# Side-chain replacements in a minibinder against Drosophila Dscam

The target was Down syndrome cell adhesion molecule (Dscam), isoform AK, from Drosophila melanogaster.

Target sequence: GASGSVPPSIAPFSFGDDPVNTGENAGVQCMVQKGDVPITIKWTLNSRPIINGEEGITILKLSPKTSVLNIAAVEQDHRGVFKCIAENKAGSSFTTSELKVN

Starting binder sequence: MTDEEREKEIQEIFAELDRLLSEDDLYRALNILLQMVMAGKTVAQLLERAREILREARRAAGV

Predicted structure:
């Protein structure tokens, strides 16, 4: 990236305002709108890093600027704040959404 | 082929699609794969769909 460039810009995502019942599917995507590749995209749940396959969570990078996160069957351990962090040489950005579980 | 290798190829396919497609068509293609992920499709199924999308995009572009 160039000196003085804006950090990656991330489109907002949401699991929705209503709690999800256990056993239901929940999924979101982290789409970087601006920023020079290469861009690293990482996820945390309640400030703890998470990776694909951990605790029933699927994380895939579908393009140089898009990662998806899916939980096929939500459980109580999935409740909390999911954060997507995007970083390139110019800087970093993040956005969050809370998953509420009944 | 491992799922890690498949995922990398998907990313390469979408990097090329970014060059071939309009912004709107790229987002529609990404949304197809997102819906497949949410429906529980495997990475192998995602890759096959991505390859199909690329073949169609190349044909439309004359490459």
């Amino acid at each position: 990236g160039a000196s003085g460039s804006v950090p990656p810009s991330i489109a907002p995502f949401s699991f929705g305002d209503d709690p999800v019942n256990t056993g239901e599917n929940a999924g979101v995507q982290c789409m970087v709108q601006k920023g020079d590749v290469p861009i690293t995209i990482k996820w945390t749940l309640n400030s703890r890093p998470i990776i694909n396959g951990e605790e029933g969570i699927t994380i895939l990078k579908l393009s140089p600027k898009t990662s998806v996160l899916n939980i096929a069957a939500v459980e109580q351990d999935h409740r909390g704040v999911f954060k997507c962090i995007a970083e390139n040489k110019a800087g970093s950005s993040f956005t969050t959404s809370e998953l509420k579980v009944n | 082929m491992t799922d890690e290798e498949r995922e990398k190829e998907i990313q390469e396919i979408f990097a090329e699609l970014d060059r071939l497609l309009s912004e709107d068509d790229l987002y529609r293609a990404l949304n197809i794969l997102l819906q497949m992920v949410m429906a529980g499709k495997t990475v192998a199924q995602l890759l096959e769909r991505a390859r199909e999308i690329l073949r169609e995009a190349r044909r439309a572009a004359g490459v």

Nothing was tested experimentally, so all structures and effects on binding are computed predictions.

## 1. Tyrosine 27 to phenylalanine and leucine 46 to methionine

Replacing tyrosine 27 with phenylalanine and leucine 46 with methionine ranked far below the starting design, which remained the reference. In binder helix 2, Phe27 lost the hydroxyl but still lay against target Met31. In helix 3, Met46 rested on target Leu60, whereas leucine had only grazed Leu60 and Leu62. The two effects could not be separated.

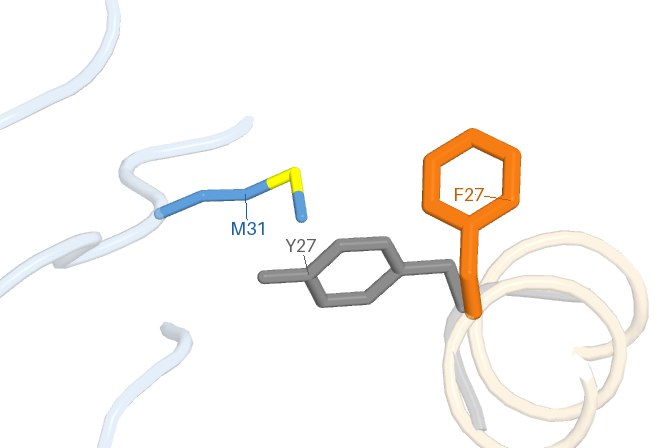
Tyrosine 27 to phenylalanine beside target Met31, with the old side chain gray, the new one orange and target residues blue. These views use one predicted model apiece and draw its polar contacts as dashes; a bond that most other predictions lack is treated as absent in the text.

## 2. Phenylalanine 14 to valine

Changing phenylalanine 14 to valine, in helix 1, was predicted to destabilize the complex severely. The ring had lain against target Ser63, and valine could not be placed reliably. A short, branched side chain probably could not fill the same space.

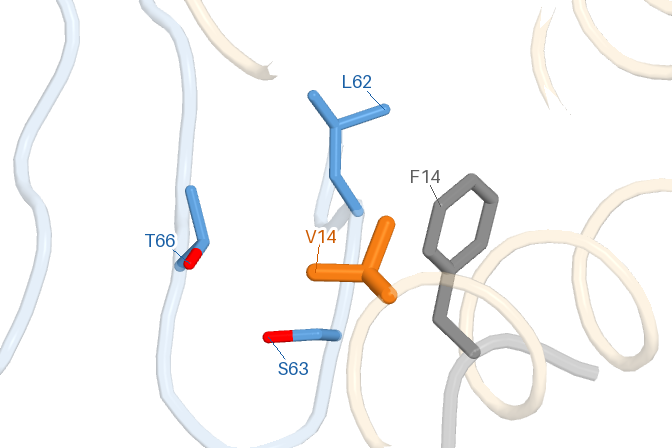
Phenylalanine 14 to valine, with target Leu62, Ser63 and Thr66.

## 3. Leucine 30 to tyrosine

The variant with leucine 30 changed to tyrosine, in helix 2, ranked lower. Leucine had skimmed target Leu62, Ser63 and Thr66. Tyrosine packed against these and Met31, and hydrogen-bonded to Ser63 and Thr66. Binder Tyr27 and Leu34 also gained contacts, but Glu7 and Gln11 lost theirs with target Lys61, as did Phe14 with Ser63. The bulkier ring may have displaced helix 1.

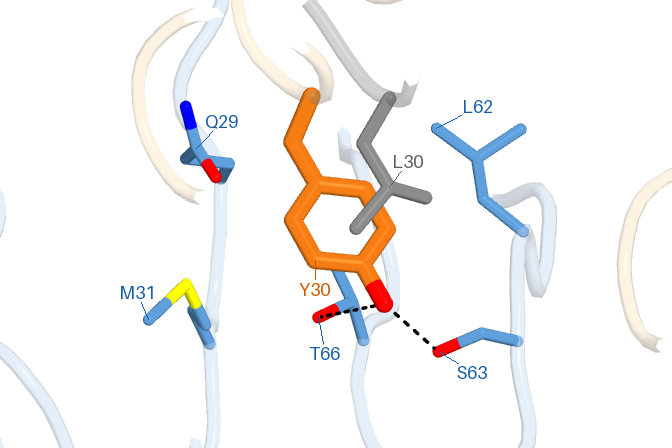
Leucine 30 to tyrosine, with target Gln29, Met31, Leu62, Ser63 and Thr66.

## 4. Aspartate 18 to glutamate and methionine 38 to lysine

Together, aspartate 18 to glutamate and methionine 38 to lysine were predicted to stabilize the complex, and both entered the reference. In helix 1, aspartate had made no lasting target contact, while the longer Glu18 just reached the oppositely charged target Lys65. In helix 2, Lys38 retained methionine's backbone hydrogen bond to target Asn25 and its packing against Gly27. Neither replacement could be credited alone.

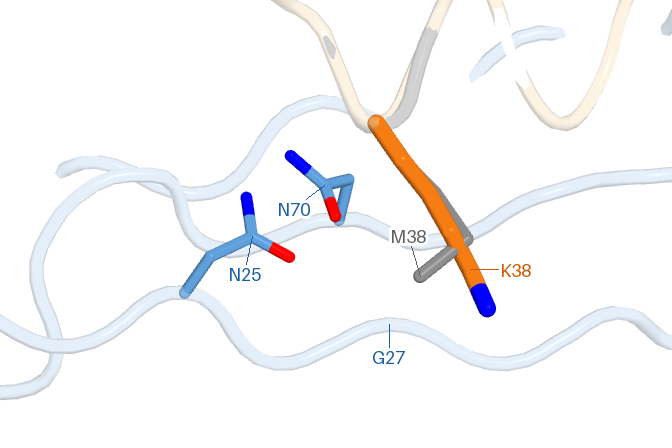
Methionine 38 to lysine, with target Asn25, Gly27 and Asn70.

## 5. Leucine 46 to isoleucine

Leucine 46 to isoleucine ranked much worse. Both residues only brushed target Leu60 and Leu62. Binder Glu7 gained packing against target Lys61, but Ala15, Leu33 and Lys38 lost theirs against Pro64, Leu62 and Gly27, respectively. With both variants altered here faring badly, leucine's shape may help position the helices.

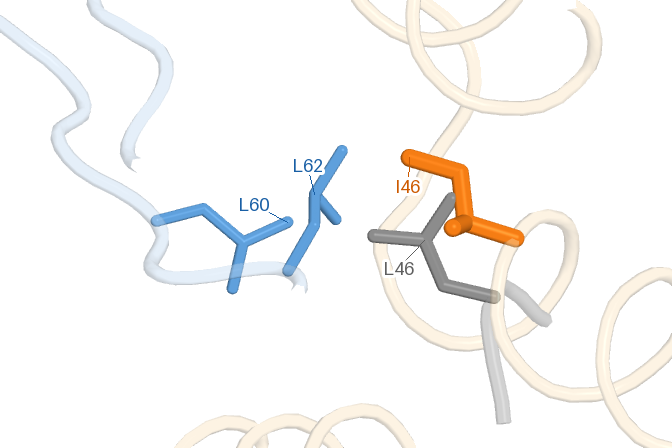
Leucine 46 to isoleucine, with target Leu60 and Leu62.

## 6. Phenylalanine 14 to asparagine

A large drop in rank followed the change of phenylalanine 14 to asparagine. Packing against target Ser63 gave way to a hydrogen bond with the Leu62 backbone. Helix 2 gained contacts, but binder Ile10, Gln11 and Ala15 lost their hold on target Leu62, Ser63 and Pro64. As with valine, the missing ring probably left helix 1 poorly seated.

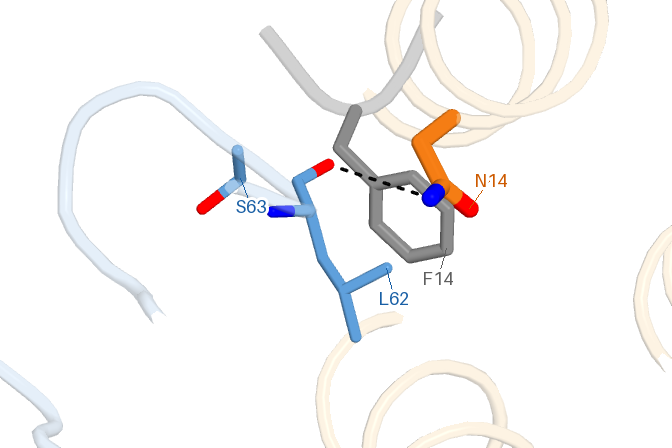
Phenylalanine 14 to asparagine, with target Leu62 and Ser63.

## 7. Glutamate 7 to isoleucine

Replacing glutamate 7 with isoleucine, in helix 1, was predicted to destabilize the complex greatly. Isoleucine still met target Leu60 but could not reproduce glutamate's hydrogen bond to the Lys61 backbone. Binder Gln11 took up a bond to that backbone, while Val43 left Leu60. Glutamate appeared to anchor this strand in a way that nonpolar contact could not.

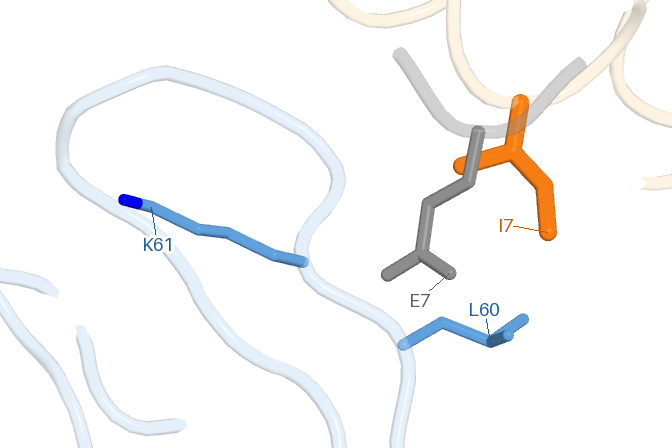
Glutamate 7 to isoleucine, with target Leu60 and Lys61.

## 8. Valine 43 to proline

With valine 43 changed to proline, in helix 3, the design ranked far lower. Valine had packed against target Leu60, whereas proline made no persistent contact, and binder Glu7 lost its bond to the Lys61 backbone. Proline's constrained ring may have both uncovered Leu60 and distorted the helix.

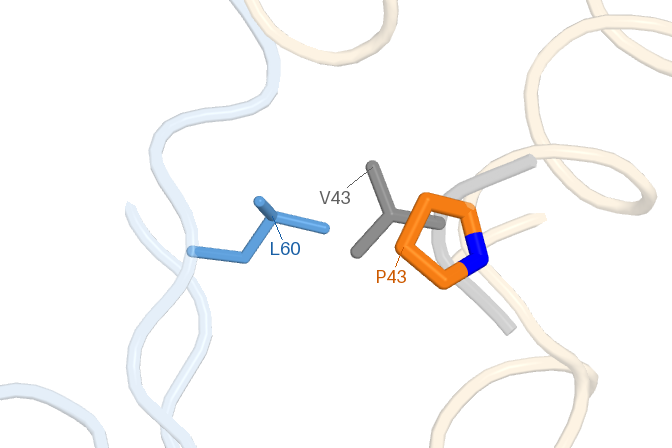
Valine 43 to proline, with target Leu60.

## 9. Leucine 26 to phenylalanine

Leucine 26 to phenylalanine, in helix 2, ranked higher and was carried forward. Neither side chain touched the target consistently. Binder Leu30 and Leu34 gained packing against target Leu62, while Lys38 lost contact with Gly27. The benefit was presumably indirect, perhaps a small shift of the helix.

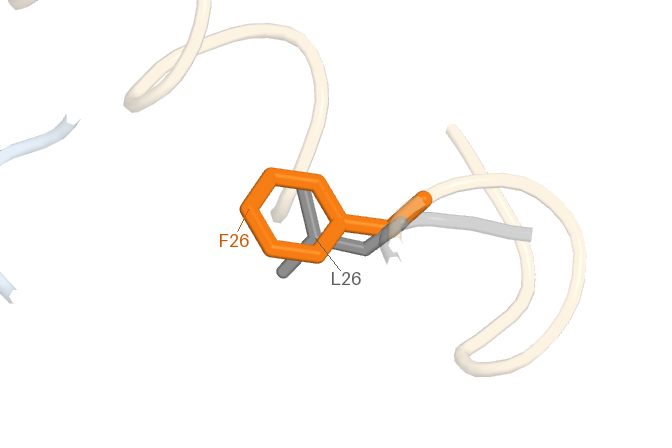
Leucine 26 to phenylalanine, with no target residue near enough to be drawn.

## 10. Leucine 34 to histidine

Changing leucine 34 to histidine, in helix 2, left the rank essentially unchanged, and leucine was retained. Histidine kept the contacts with target Gln29 and Val68, reached Val28 and hydrogen-bonded to Gln29. However, both it and binder Leu30 lost contact with target Leu62. The gains and losses may have cancelled.

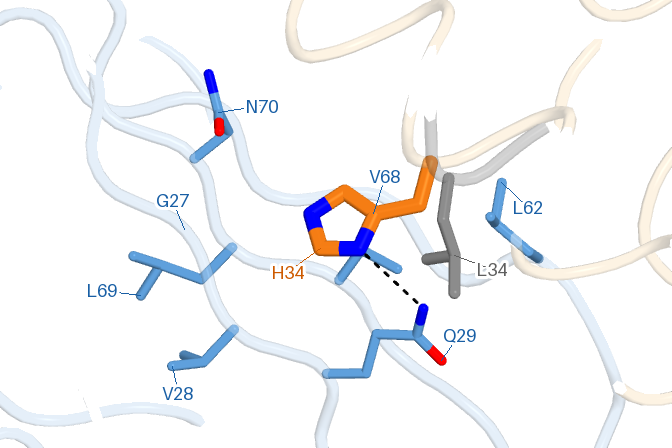
Leucine 34 to histidine, with target Gly27, Val28, Gln29, Leu62, Val68, Leu69 and Asn70.

## 11. Leucine 33 to lysine

The variant with leucine 33 replaced by lysine, in helix 2, ranked far worse. Leucine had only lightly touched target Leu62 in the reference, and the placement of lysine was uncertain. A charge was probably costly beside this hydrophobic patch, or within the binder's own core.

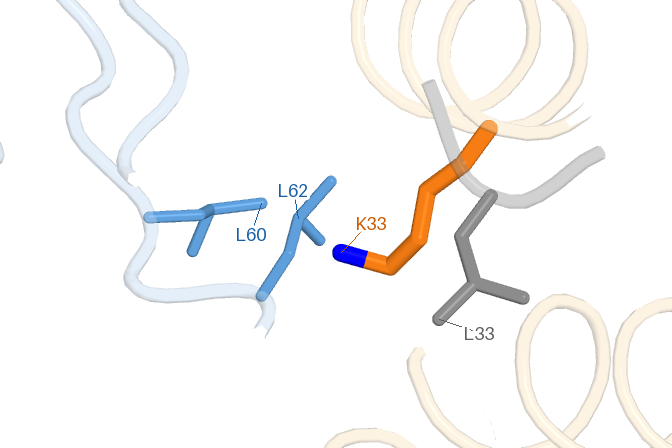
Leucine 33 to lysine, with target Leu60 and Leu62.

## 12. Leucine 34 to phenylalanine

Leucine 34 to phenylalanine was predicted to stabilize the complex, and this variant became the reference. The ring covered target Gly27, Val28, Gln29 and Val68, although it and binder Leu30 lost contact with Leu62. Binder Asn31 gained a hydrogen bond to target Gln29, and Lys38 settled against Asn25 and Asn70. Glycine's lack of a side chain probably left room for a ring that was larger and less polar than histidine's.

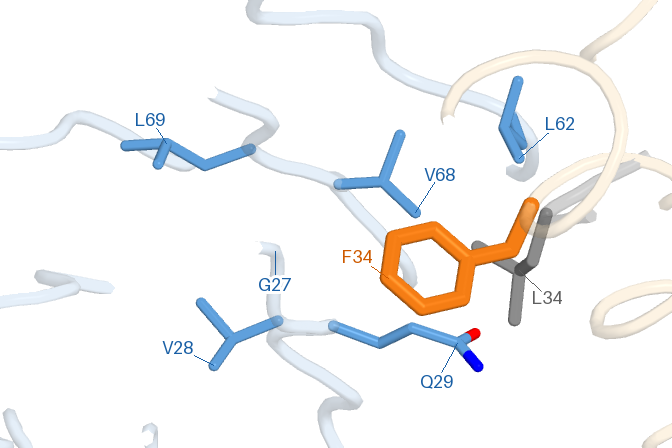
Leucine 34 to phenylalanine, with target Gly27, Val28, Gln29, Leu62, Val68 and Leu69.

## 13. Lysine 38 to leucine

Lysine 38 to leucine ranked about level with the reference and was not kept. Leucine lost the packing and backbone bond to target Asn25, kept Asn70 and reached Gly27. Binder Val37 gained packing and a backbone bond to Asn70, while Asn31 lost its bond to Gln29. These exchanges apparently balanced.

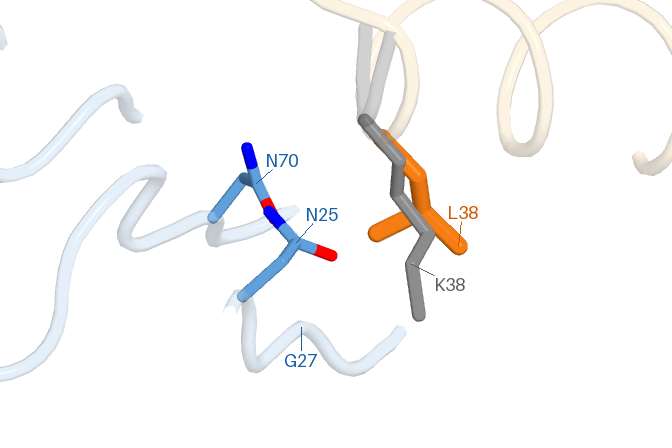
Lysine 38 to leucine, with target Asn25, Gly27 and Asn70.

## 14. Phenylalanine 26 to asparagine

No clear change in rank followed phenylalanine 26 to asparagine, so phenylalanine stayed. The ring had by now grazed target Ser63, whereas asparagine made no steady contact. The earlier gain therefore seemed not to require an aromatic ring, and the contacts left it unexplained.

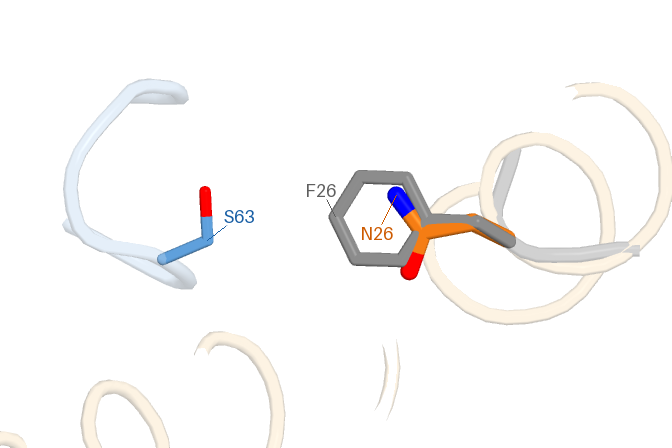
Phenylalanine 26 to asparagine, with target Ser63.

## 15. Lysine 38 to arginine

Replacing lysine 38 with arginine gave a similar rank, and the reference stood. Arginine preserved the contacts with target Asn25 and Asn70 and added another hydrogen bond to Asn25. That bond may have been worth little because it competed with water.

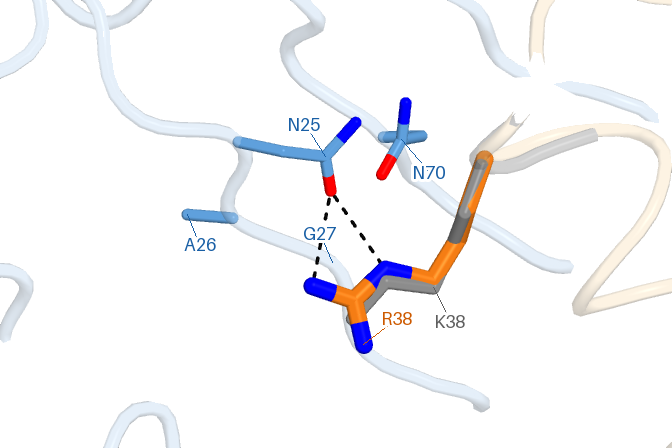
Lysine 38 to arginine, with target Asn25, Ala26, Gly27 and Asn70.

## 16. Lysine 38 to methionine

Reverting lysine 38 to methionine ranked about the same and was not adopted. Methionine kept the backbone bond to target Asn25 and packed against Ala26, Gly27 and Asn70, which binder Val37 also reached. This tolerance hinted that Glu18 contributed to the gain in variant 4, although the background had since changed.

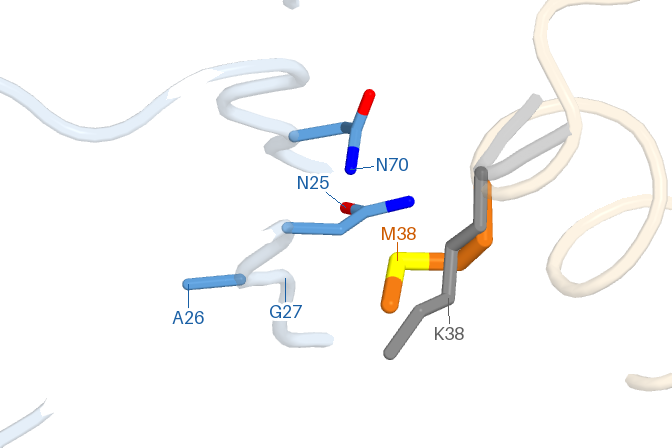
Lysine 38 to methionine, with target Asn25, Ala26, Gly27 and Asn70.

## Final design and predicted preferences

Variant 12 was the best overall, carrying Glu18, Phe26, Phe34 and Lys38. It ranked far higher than the starting design, and its interface was predicted with confidence.

Final binder sequence: MTDEEREKEIQEIFAELERLLSEDDFYRALNILFQMVKAGKTVAQLLERAREILREARRAAGV

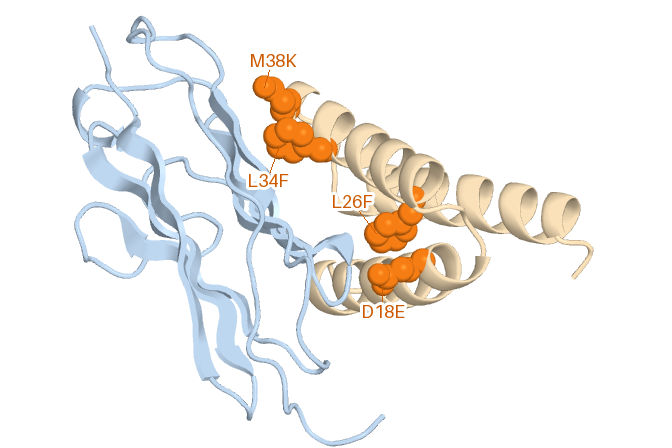
The final complex, with the target pale blue, the binder pale orange and side chains differing from the start as orange spheres.

The predictions favored a binder that gripped the target's Leu60 to Pro64 segment and covered the neighboring strands. On helix 1, they favored Glu7 bonding to the Lys61 backbone and a large ring at position 14 against Ser63. Binder Ile10, Leu33 and Val43 supplied nonpolar cover for target Leu60 and Leu62, with Leu46 close by. Position 34 did best with a nonpolar aromatic ring over target Gly27 to Gln29 and Val68, flanked by binder Asn31 bonding to Gln29. Position 38 accepted charged and nonpolar side chains alike, and position 26 accepted phenylalanine or asparagine.

The predictions disfavored smaller residues at binder position 14, isoleucine at 7 or 46, tyrosine at 30, lysine at 33 and proline at 43. Added hydrogen bonds brought no net predicted benefit when helix 1 lost packing against the target.